# Side-chain preferences at a nanobody interface with a Vibrio exonuclease domain

A loop aspartate was the only acidic residue in the site studied here, on an exonuclease domain-containing protein from Vibrio. Around it lay several lysines, exposed backbone and a partly hydrophobic helix. All structures and outcomes below came from computation, and none was measured.

Target sequence: MSNKDNYLVIDLEMTCEETTPKGYVPEIIQIGIVELNAQGSLVSEKMLFVKPTINQVSAFCTKLTGVTPKQVKSASPLVMVMNTLVKYGIKNKKLVFWGVDNLQFQNECELKGIDVPISTSIINLSLVHSALMGTNQKIKLNDALKQWGITPEGKAHDALVDAKNTAKLFTKLIGVANNINKQQGE

Starting nanobody: EVQLVESGGGLVQPGGSLRLSCAASGFISRHSVMSWVRQAPGKGLEWVSYINIRTGTINYADSVKGRFTISRDNSKNTLYLQMNSLRAEDTASYYCARLDGYDPDDNVWGQGTLVTVSS

Predicted structure:
Amino acid sequence: MSNKDNYLVIDLEMTCEETTPKGYVPEIIQIGIVELNAQGSLVSEKMLFVKPTINQVSAFCTKLTGVTPKQVKSASPLVMVMNTLVKYGIKNKKLVFWGVDNLQFQNECELKGIDVPISTSIINLSLVHSALMGTNQKIKLNDALKQWGITPEGKAHDALVDAKNTAKLFTKLIGVANNINKQQGE
Amino acid sequence: EVQLVESGGGLVQPGGSLRLSCAASGFISRHSVMSWVRQAPGKGLEWVSYINIRTGTINYADSVKGRFTISRDNSKNTLYLQMNSLRAEDTASYYCARLDGYDPDDNVWGQGTLVTVSS
Repeated sequence: MSNKDNYLVIDLEMTCEETTPKGYVPEIIQIGIVELNAQGSLVSEKMLFVKPTINQVSAFCTKLTGVTPKQVKSASPLVMVMNTLVKYGIKNKKLVFWGVDNLQFQNECELKGIDVPISTSIINLSLVHSALMGTNQKIKLNDALKQWGITPEGKAHDALVDAKNTAKLFTKLIGVANNINKQQGE
Repeated sequence: EVQLVESGGGLVQPGGSLRLSCAASGFISRHSVMSWVRQAPGKGLEWVSYINIRTGTINYADSVKGRFTISRDNSKNTLYLQMNSLRAEDTASYYCARLDGYDPDDNVWGQGTLVTVSS
């Protein structure tokens, strides 16, 4: 019995600087995960801090993301966190991102020699939303939520908060499709 | 099947040194990460150090940088943790772990070895 039909809605916070040096390597410091079943119903919510091994968490980064040096000091490095994510199903489940945070996993794992397989079943919800709205413009998650009558909850740039809000939008889109199917008697 | 056995723990005075060993029986794949993790009395698990078998990359927790050194001897299939300048807060059970990047159900933990740093 595989849960590979479930969705993992994932958001990341990364190290950042006010002025980004050339060659800067951003590192994951927080992962928010919302698991939905194939029908879009909530299965679980997880949040993990990740210890960066190249950068420090600067005061600027803390101000933007809410992630503190203390929180990451006691956290596991990415290699161990990725091992935990395999237990959550990152290898086999359908992944949903607002944007291309999947590339951060790919790039950072490659750089650090982390050999954890990541699912190729990936939905960029930001791109799906732009296609539905007939626009080329990238918009922020909270603005997309408002367009669909969803009040964003919590503080932006917290990875679990952002994953939960992404999941609300995704569930709303599933609900619209269900209404279309009901109207057709299917 | 991989089994891990730690040794080298004991009682040591502050400022002293110990070398922990983790003897592995069985094959350690190139996709493995070998790690030391510790648990102080009444506390949660704290990652200490790892070595990535494929890349040779080594990392340390901030609390042990400059004092601890992880190494391995492939000919003896053994992981080491050289612990220098020991402090009372280093008192813990130290566990060796092999993490499998493809299947965490194949992760292996040793039984642990106790290090006590006390005057």

Numbering runs sequentially along each chain and follows no antibody scheme. Every substitution was in the nanobody, and each candidate was built on and compared with the baseline, the best design up to that point.

## CDR3 and CDR2 along the target's helix and loops

P104Q replaced a CDR3 proline that rested against target N83, V86 and K87. The change was computed to be strongly unfavorable. No reliable binding pose emerged, suggesting that the rigid ring both fitted the helix and held CDR3 in shape.

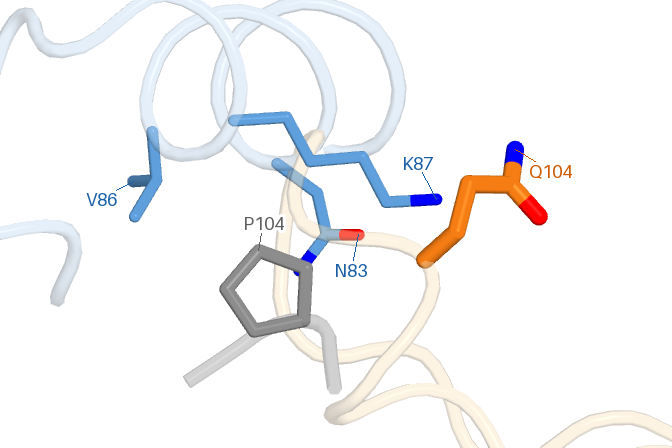
P104Q laid onto the earlier pose, with the old side chain gray, the new one orange, and target N83, V86 and K87 blue. Dashes in these pictures mark polar contacts in a single prediction; some don't hold up in repeat predictions, and the text doesn't count them.

D103N altered the neighboring aspartate, which had no consistent target contact. Predicted affinity was higher, and this candidate became the baseline. The asparagine only grazed target K91, so the contacts offered little explanation.

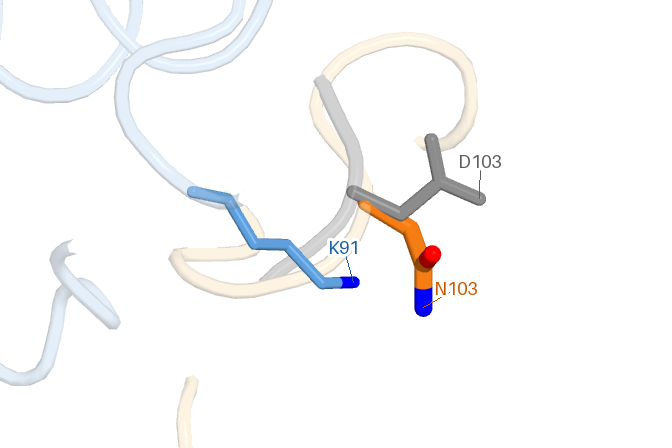
D103N beside target K91.

T57Y/G101N changed a CDR2 threonine lying against target G113 and a CDR3 glycine that brushed target N83, V86 and D115 through P117. The pair was computed to be favorable and was carried forward. Binder Y57 covered target K112 and G113, while binder N101 hydrogen-bonded to target D115 and contacted V116, although binder N59 lost a bond to the target K112 backbone. Both larger side chains may have filled unused space, but this comparison could not divide the credit.

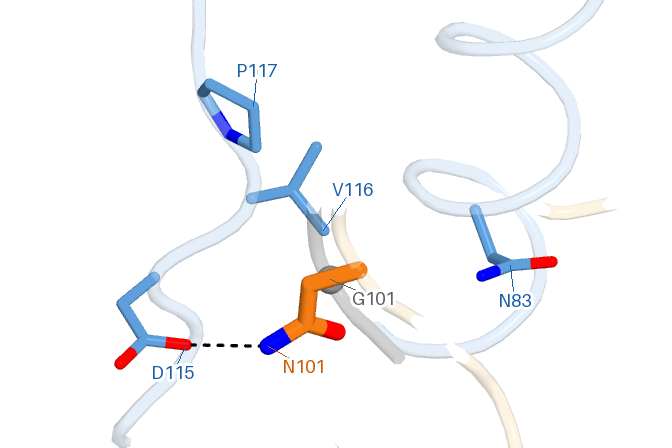
G101N with target N83, D115, V116 and P117.

Y57L/Y102A removed two tyrosines, the first against target K112 and G113, the second against P117. Predicted affinity fell sharply. The leucine reached only K112, and the alanine kept a backbone hydrogen bond to target K91 but lost P117. Binder Y50 and N52 also lost bonds to the target K112 backbone and D115, respectively. Reduced aromatic packing was a plausible cause, at either position or both.

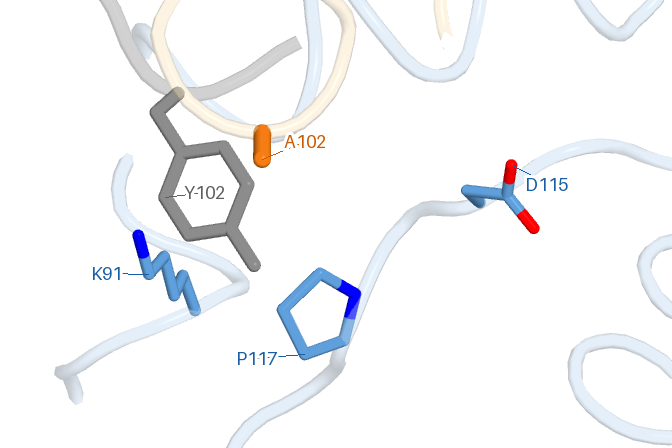
Y102A with target K91, D115 and P117.

## CDR2 against target V79 and the K112–D115 segment

Y50F took the hydroxyl from a tyrosine that lay on target V79 and hydrogen-bonded to the K112 backbone. This was computed to be highly unfavorable. The ring still met V79, but the backbone bond disappeared, as did the one between binder N52 and target D115. A wholly nonpolar ring may have been a poor neighbor for the exposed backbone.

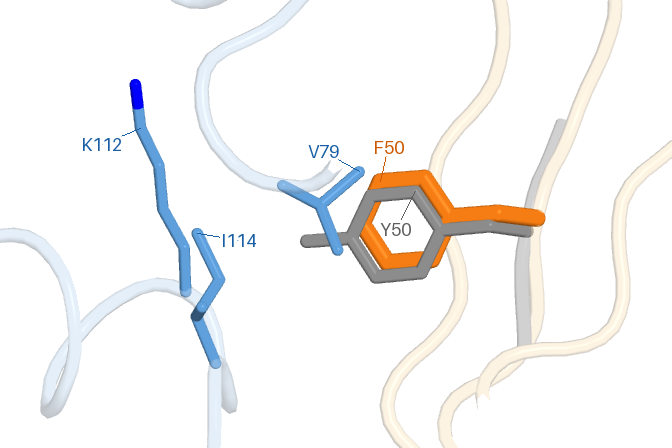
Y50F with target V79, K112 and I114.

Y57T restored the starting threonine in place of the ring covering target K112 and G113. Predicted affinity was lower. Threonine scarcely reached K112, and the bonds from binder Y50 to target K112 and binder N52 to target D115 were lost. This reversal isolated a contribution from the tyrosine, which probably helped seat CDR2.

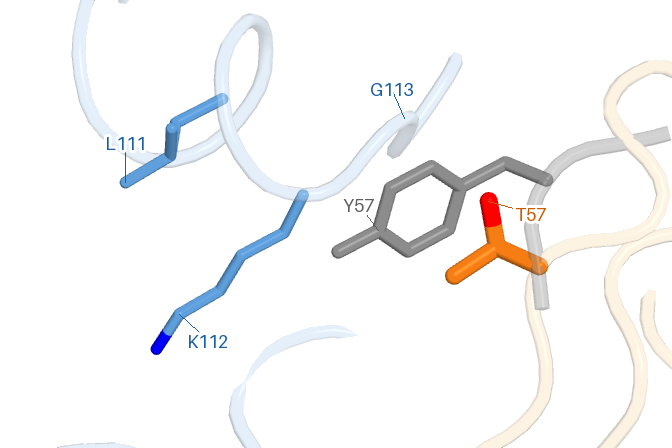
Y57T with target L111, K112 and G113.

Y57H exchanged the same tyrosine, over target K112 and G113, for a smaller ring. The substitution was computed to be unfavorable. Histidine retained both contacts, so they alone did not explain the result; its smaller, more polar surface may have packed less well.

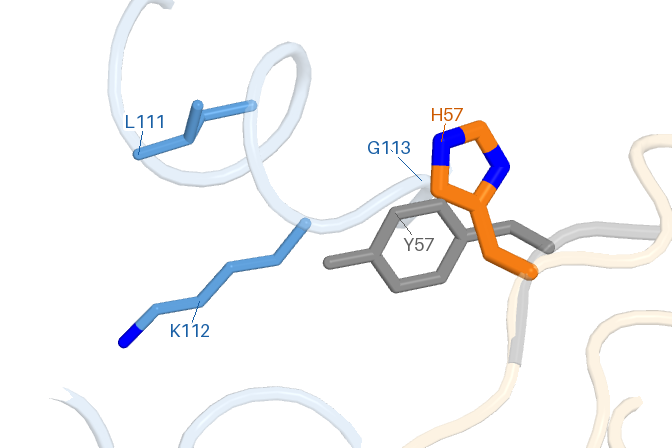
Y57H beside target L111, K112 and G113.

R54K replaced the arginine that lay against target D115 and formed a salt bridge with it. Predicted affinity was essentially unchanged, and the baseline kept arginine. Lysine preserved both interactions, suggesting that positive charge mattered more than shape. Binder N52 lost its bond to D115 here without evident cost.

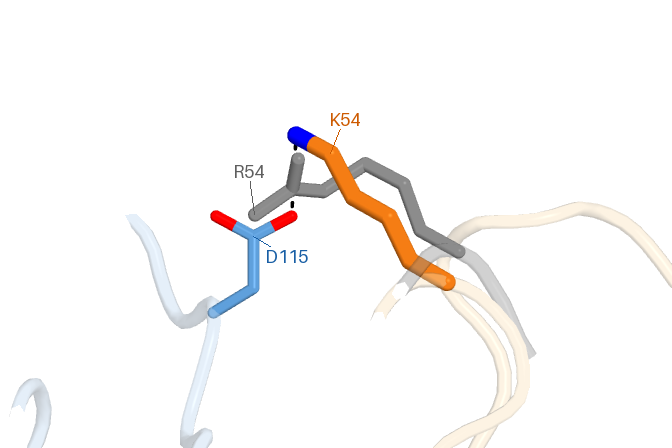
R54K opposite target D115.

Y50W enlarged the ring that contacted target V79 and bonded to the K112 backbone. The computed effect was about neutral, and tyrosine stayed. Tryptophan kept V79 but not the hydrogen bond, so loss of that bond could not by itself explain the phenylalanine result. The larger indole, with its own polar group, may have compensated.

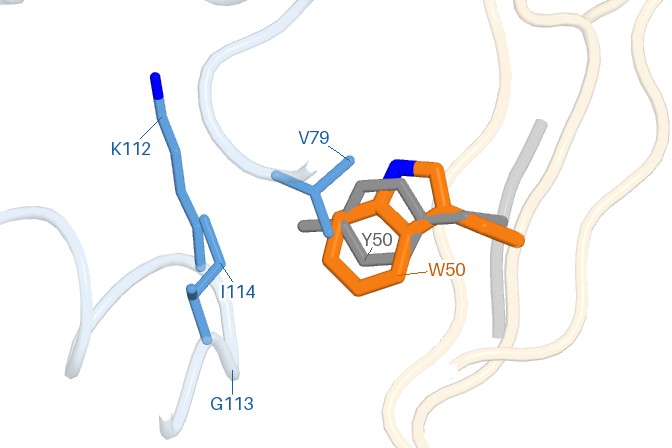
Y50W with target V79, K112, G113 and I114.

T55N changed a threonine in marginal contact with target G113 and D115. Predicted affinity rose, and the substitution entered the baseline. The asparagine hydrogen-bonded to the G113 backbone, probably because its amide reached farther than the threonine hydroxyl. Binder W47 also gained contact with target K51.

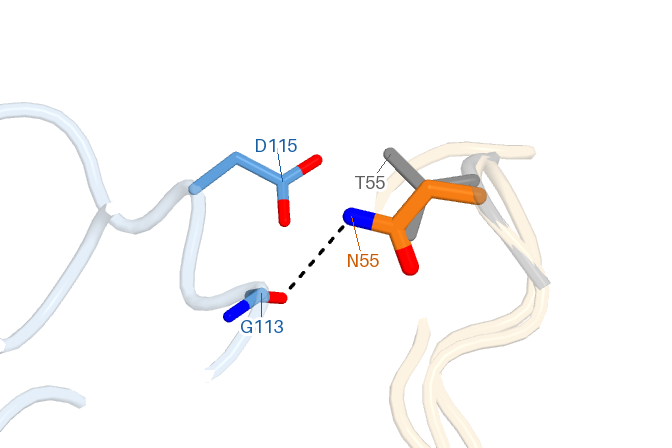
T55N with target G113 and D115.

## CDR3 near target V116 and N83

N101Y put an aromatic ring where asparagine had rested on target V116. The candidate had much lower predicted affinity. Tyrosine instead contacted target V79, I114 and D115, while binder N52, N55 and D62 lost hydrogen bonds to target D115, G113 and Q56, respectively. Its bulk apparently disturbed the surrounding interface.

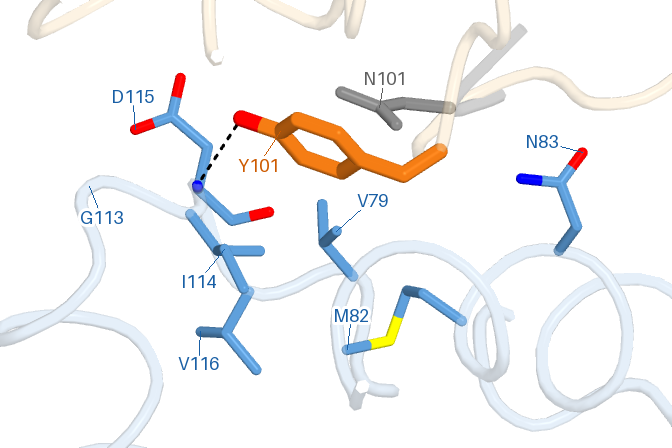
N101Y among target residues including V79, I114, D115 and V116.

N107D introduced a charge at an asparagine that hydrogen-bonded to target N83. It was computed to be strongly unfavorable, and the nanobody could not be placed with confidence. Aspartate has nearly the same shape but lacks the amide's hydrogen-bond donor, which N83 may have required.

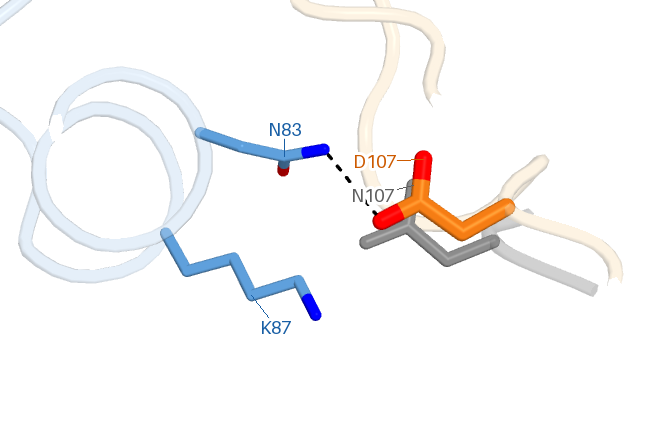
N107D near target N83 and K87.

## The CDR loops around target V79, G113 and P117

I28T/N55T combined a change in CDR1, at a residue without persistent target contact, with removal of the amide bonded to the target G113 backbone. Predicted affinity dropped. Neither threonine held a stable contact. Loss of the backbone bond was the likely cause, given the earlier T55N result, although I28T was never tested alone.

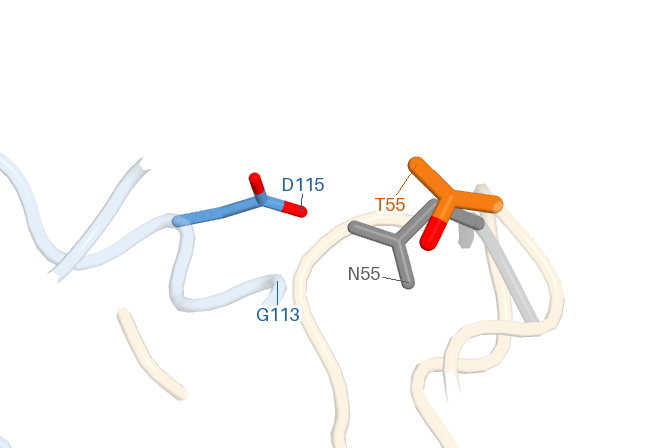
N55T with target G113 and D115.

N55Y/Y102P replaced that same bonded asparagine and the tyrosine lying on target P117. Together they were computed to be very unfavorable. Binder Y55 touched target G113 without bonding, and binder P102 made a backbone bond to target K91 but left P117. Binder Y50, N52 and N59 each lost a hydrogen bond, and gains elsewhere, including a salt bridge from binder D62 to target K51, apparently did not compensate. Either substitution could have been responsible.

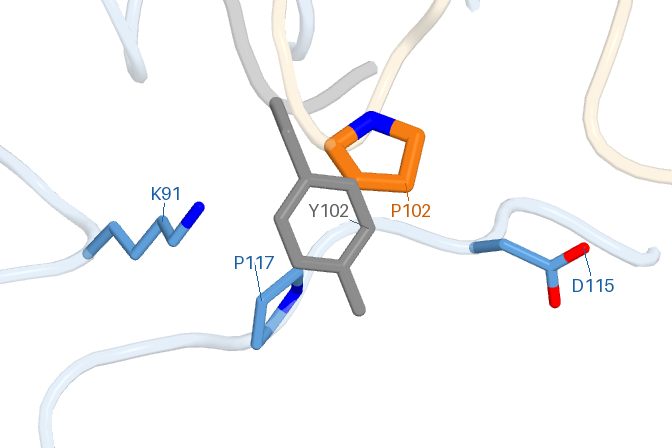
Y102P with target K91, D115 and P117.

Y50K placed a flexible cation where tyrosine had met target V79 and the K112 backbone. Predicted affinity was far lower, with no dependable pose. Lysine probably suited neither the hydrophobic valine nor the nearby positive charge.

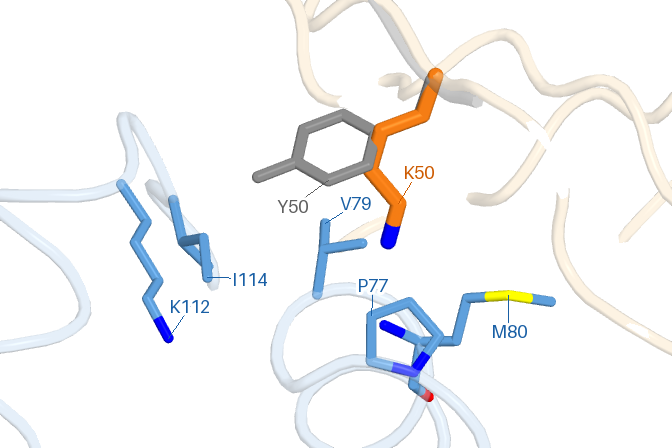
Y50K laid onto the earlier pose, with target P77, V79, M80, K112 and I114.

Y57T again removed the ring from target K112 and G113, now in the baseline containing binder N55. Here it was computed to be strongly unfavorable. Threonine made no lasting contact, and binder Y50, N52 and N59 lost bonds to target K112, D115 and T53, respectively. The asparagine at position 55 thus seemed unable to replace the ring's support of CDR2.

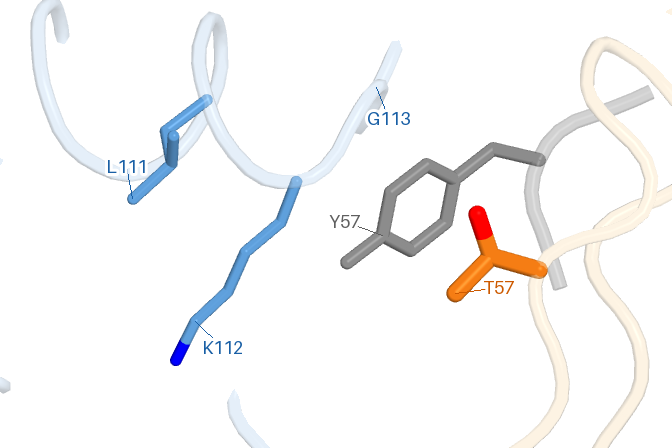
Y57T near target L111, K112 and G113.

Y102K changed only the tyrosine resting on target P117. Lower predicted affinity followed. Lysine lost that contact and merely skimmed target V86 and K91. Aromatic rings often stack well on proline, and loss of such packing would also fit the two double substitutions involving this position.

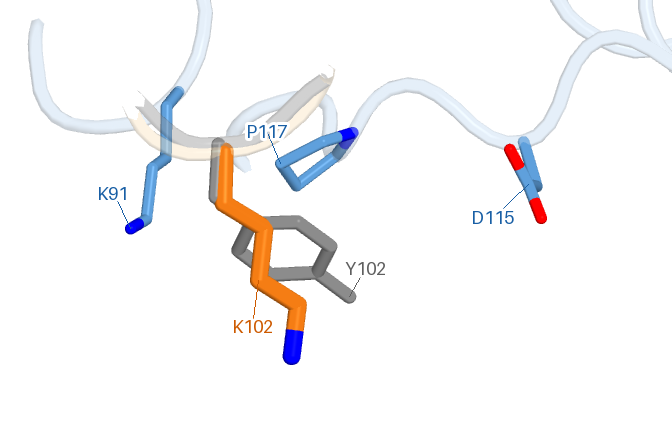
Y102K with target K91, D115 and P117.

Y50L substituted an aliphatic side chain for the tyrosine spanning target V79 and the K112 backbone. The change was computed to be highly unfavorable and yielded no trustworthy pose. Hydrophobicity alone appeared insufficient, since only large aromatics bearing a polar group had been tolerated here.

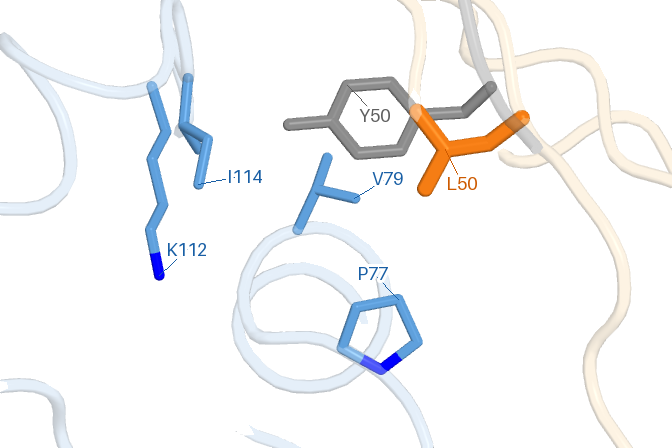
Y50L with target P77, V79, K112 and I114.

## The interface as a whole

The best design carried T55N/T57Y/G101N/D103N. Its predicted affinity was much higher than that of the start, and its interface was modelled with confidence.

Final sequence: EVQLVESGGGLVQPGGSLRLSCAASGFISRHSVMSWVRQAPGKGLEWVSYINIRNGYINYADSVKGRFTISRDNSKNTLYLQMNSLRAEDTASYYCARLDNYNPDDNVWGQGTLVTVSS

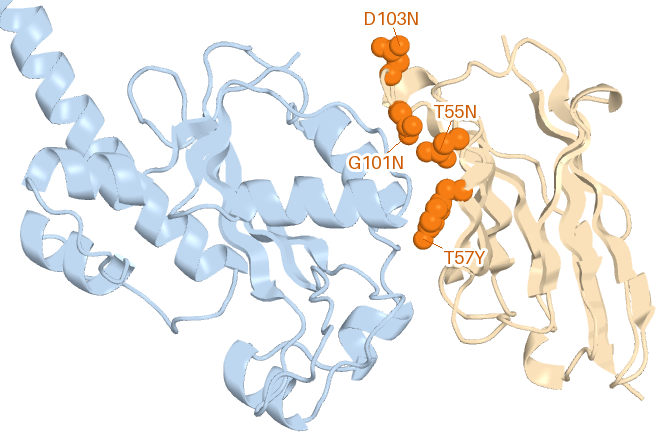
The final complex, with the target pale blue, the binder pale orange, and side chains that differ from the start as orange spheres.

The predictions favored a binder that combined aromatic packing with well-placed amides. In CDR2, this meant tyrosine or tryptophan at position 50 against target V79, tyrosine at 57 over K112 and G113, asparagine at 55 for the G113 backbone, and arginine or lysine at 54 opposite D115. In CDR3, it meant tyrosine at 102 on target P117, proline at 104 against the helix, and asparagine rather than aspartate both at 103 and at 107, the partner of target N83. Asparagine at 101 fitted against target V116, although its own benefit was not isolated. Binder V33, W47 and L99 covered the target's P77, V79 and M80 patch but were never varied.

The predictions argued against phenylalanine, leucine or lysine at binder position 50, smaller side chains at 57, a bulky ring at 101, and loss of the ring at 102 or 104. They favored added contacts where the existing interface was largely preserved.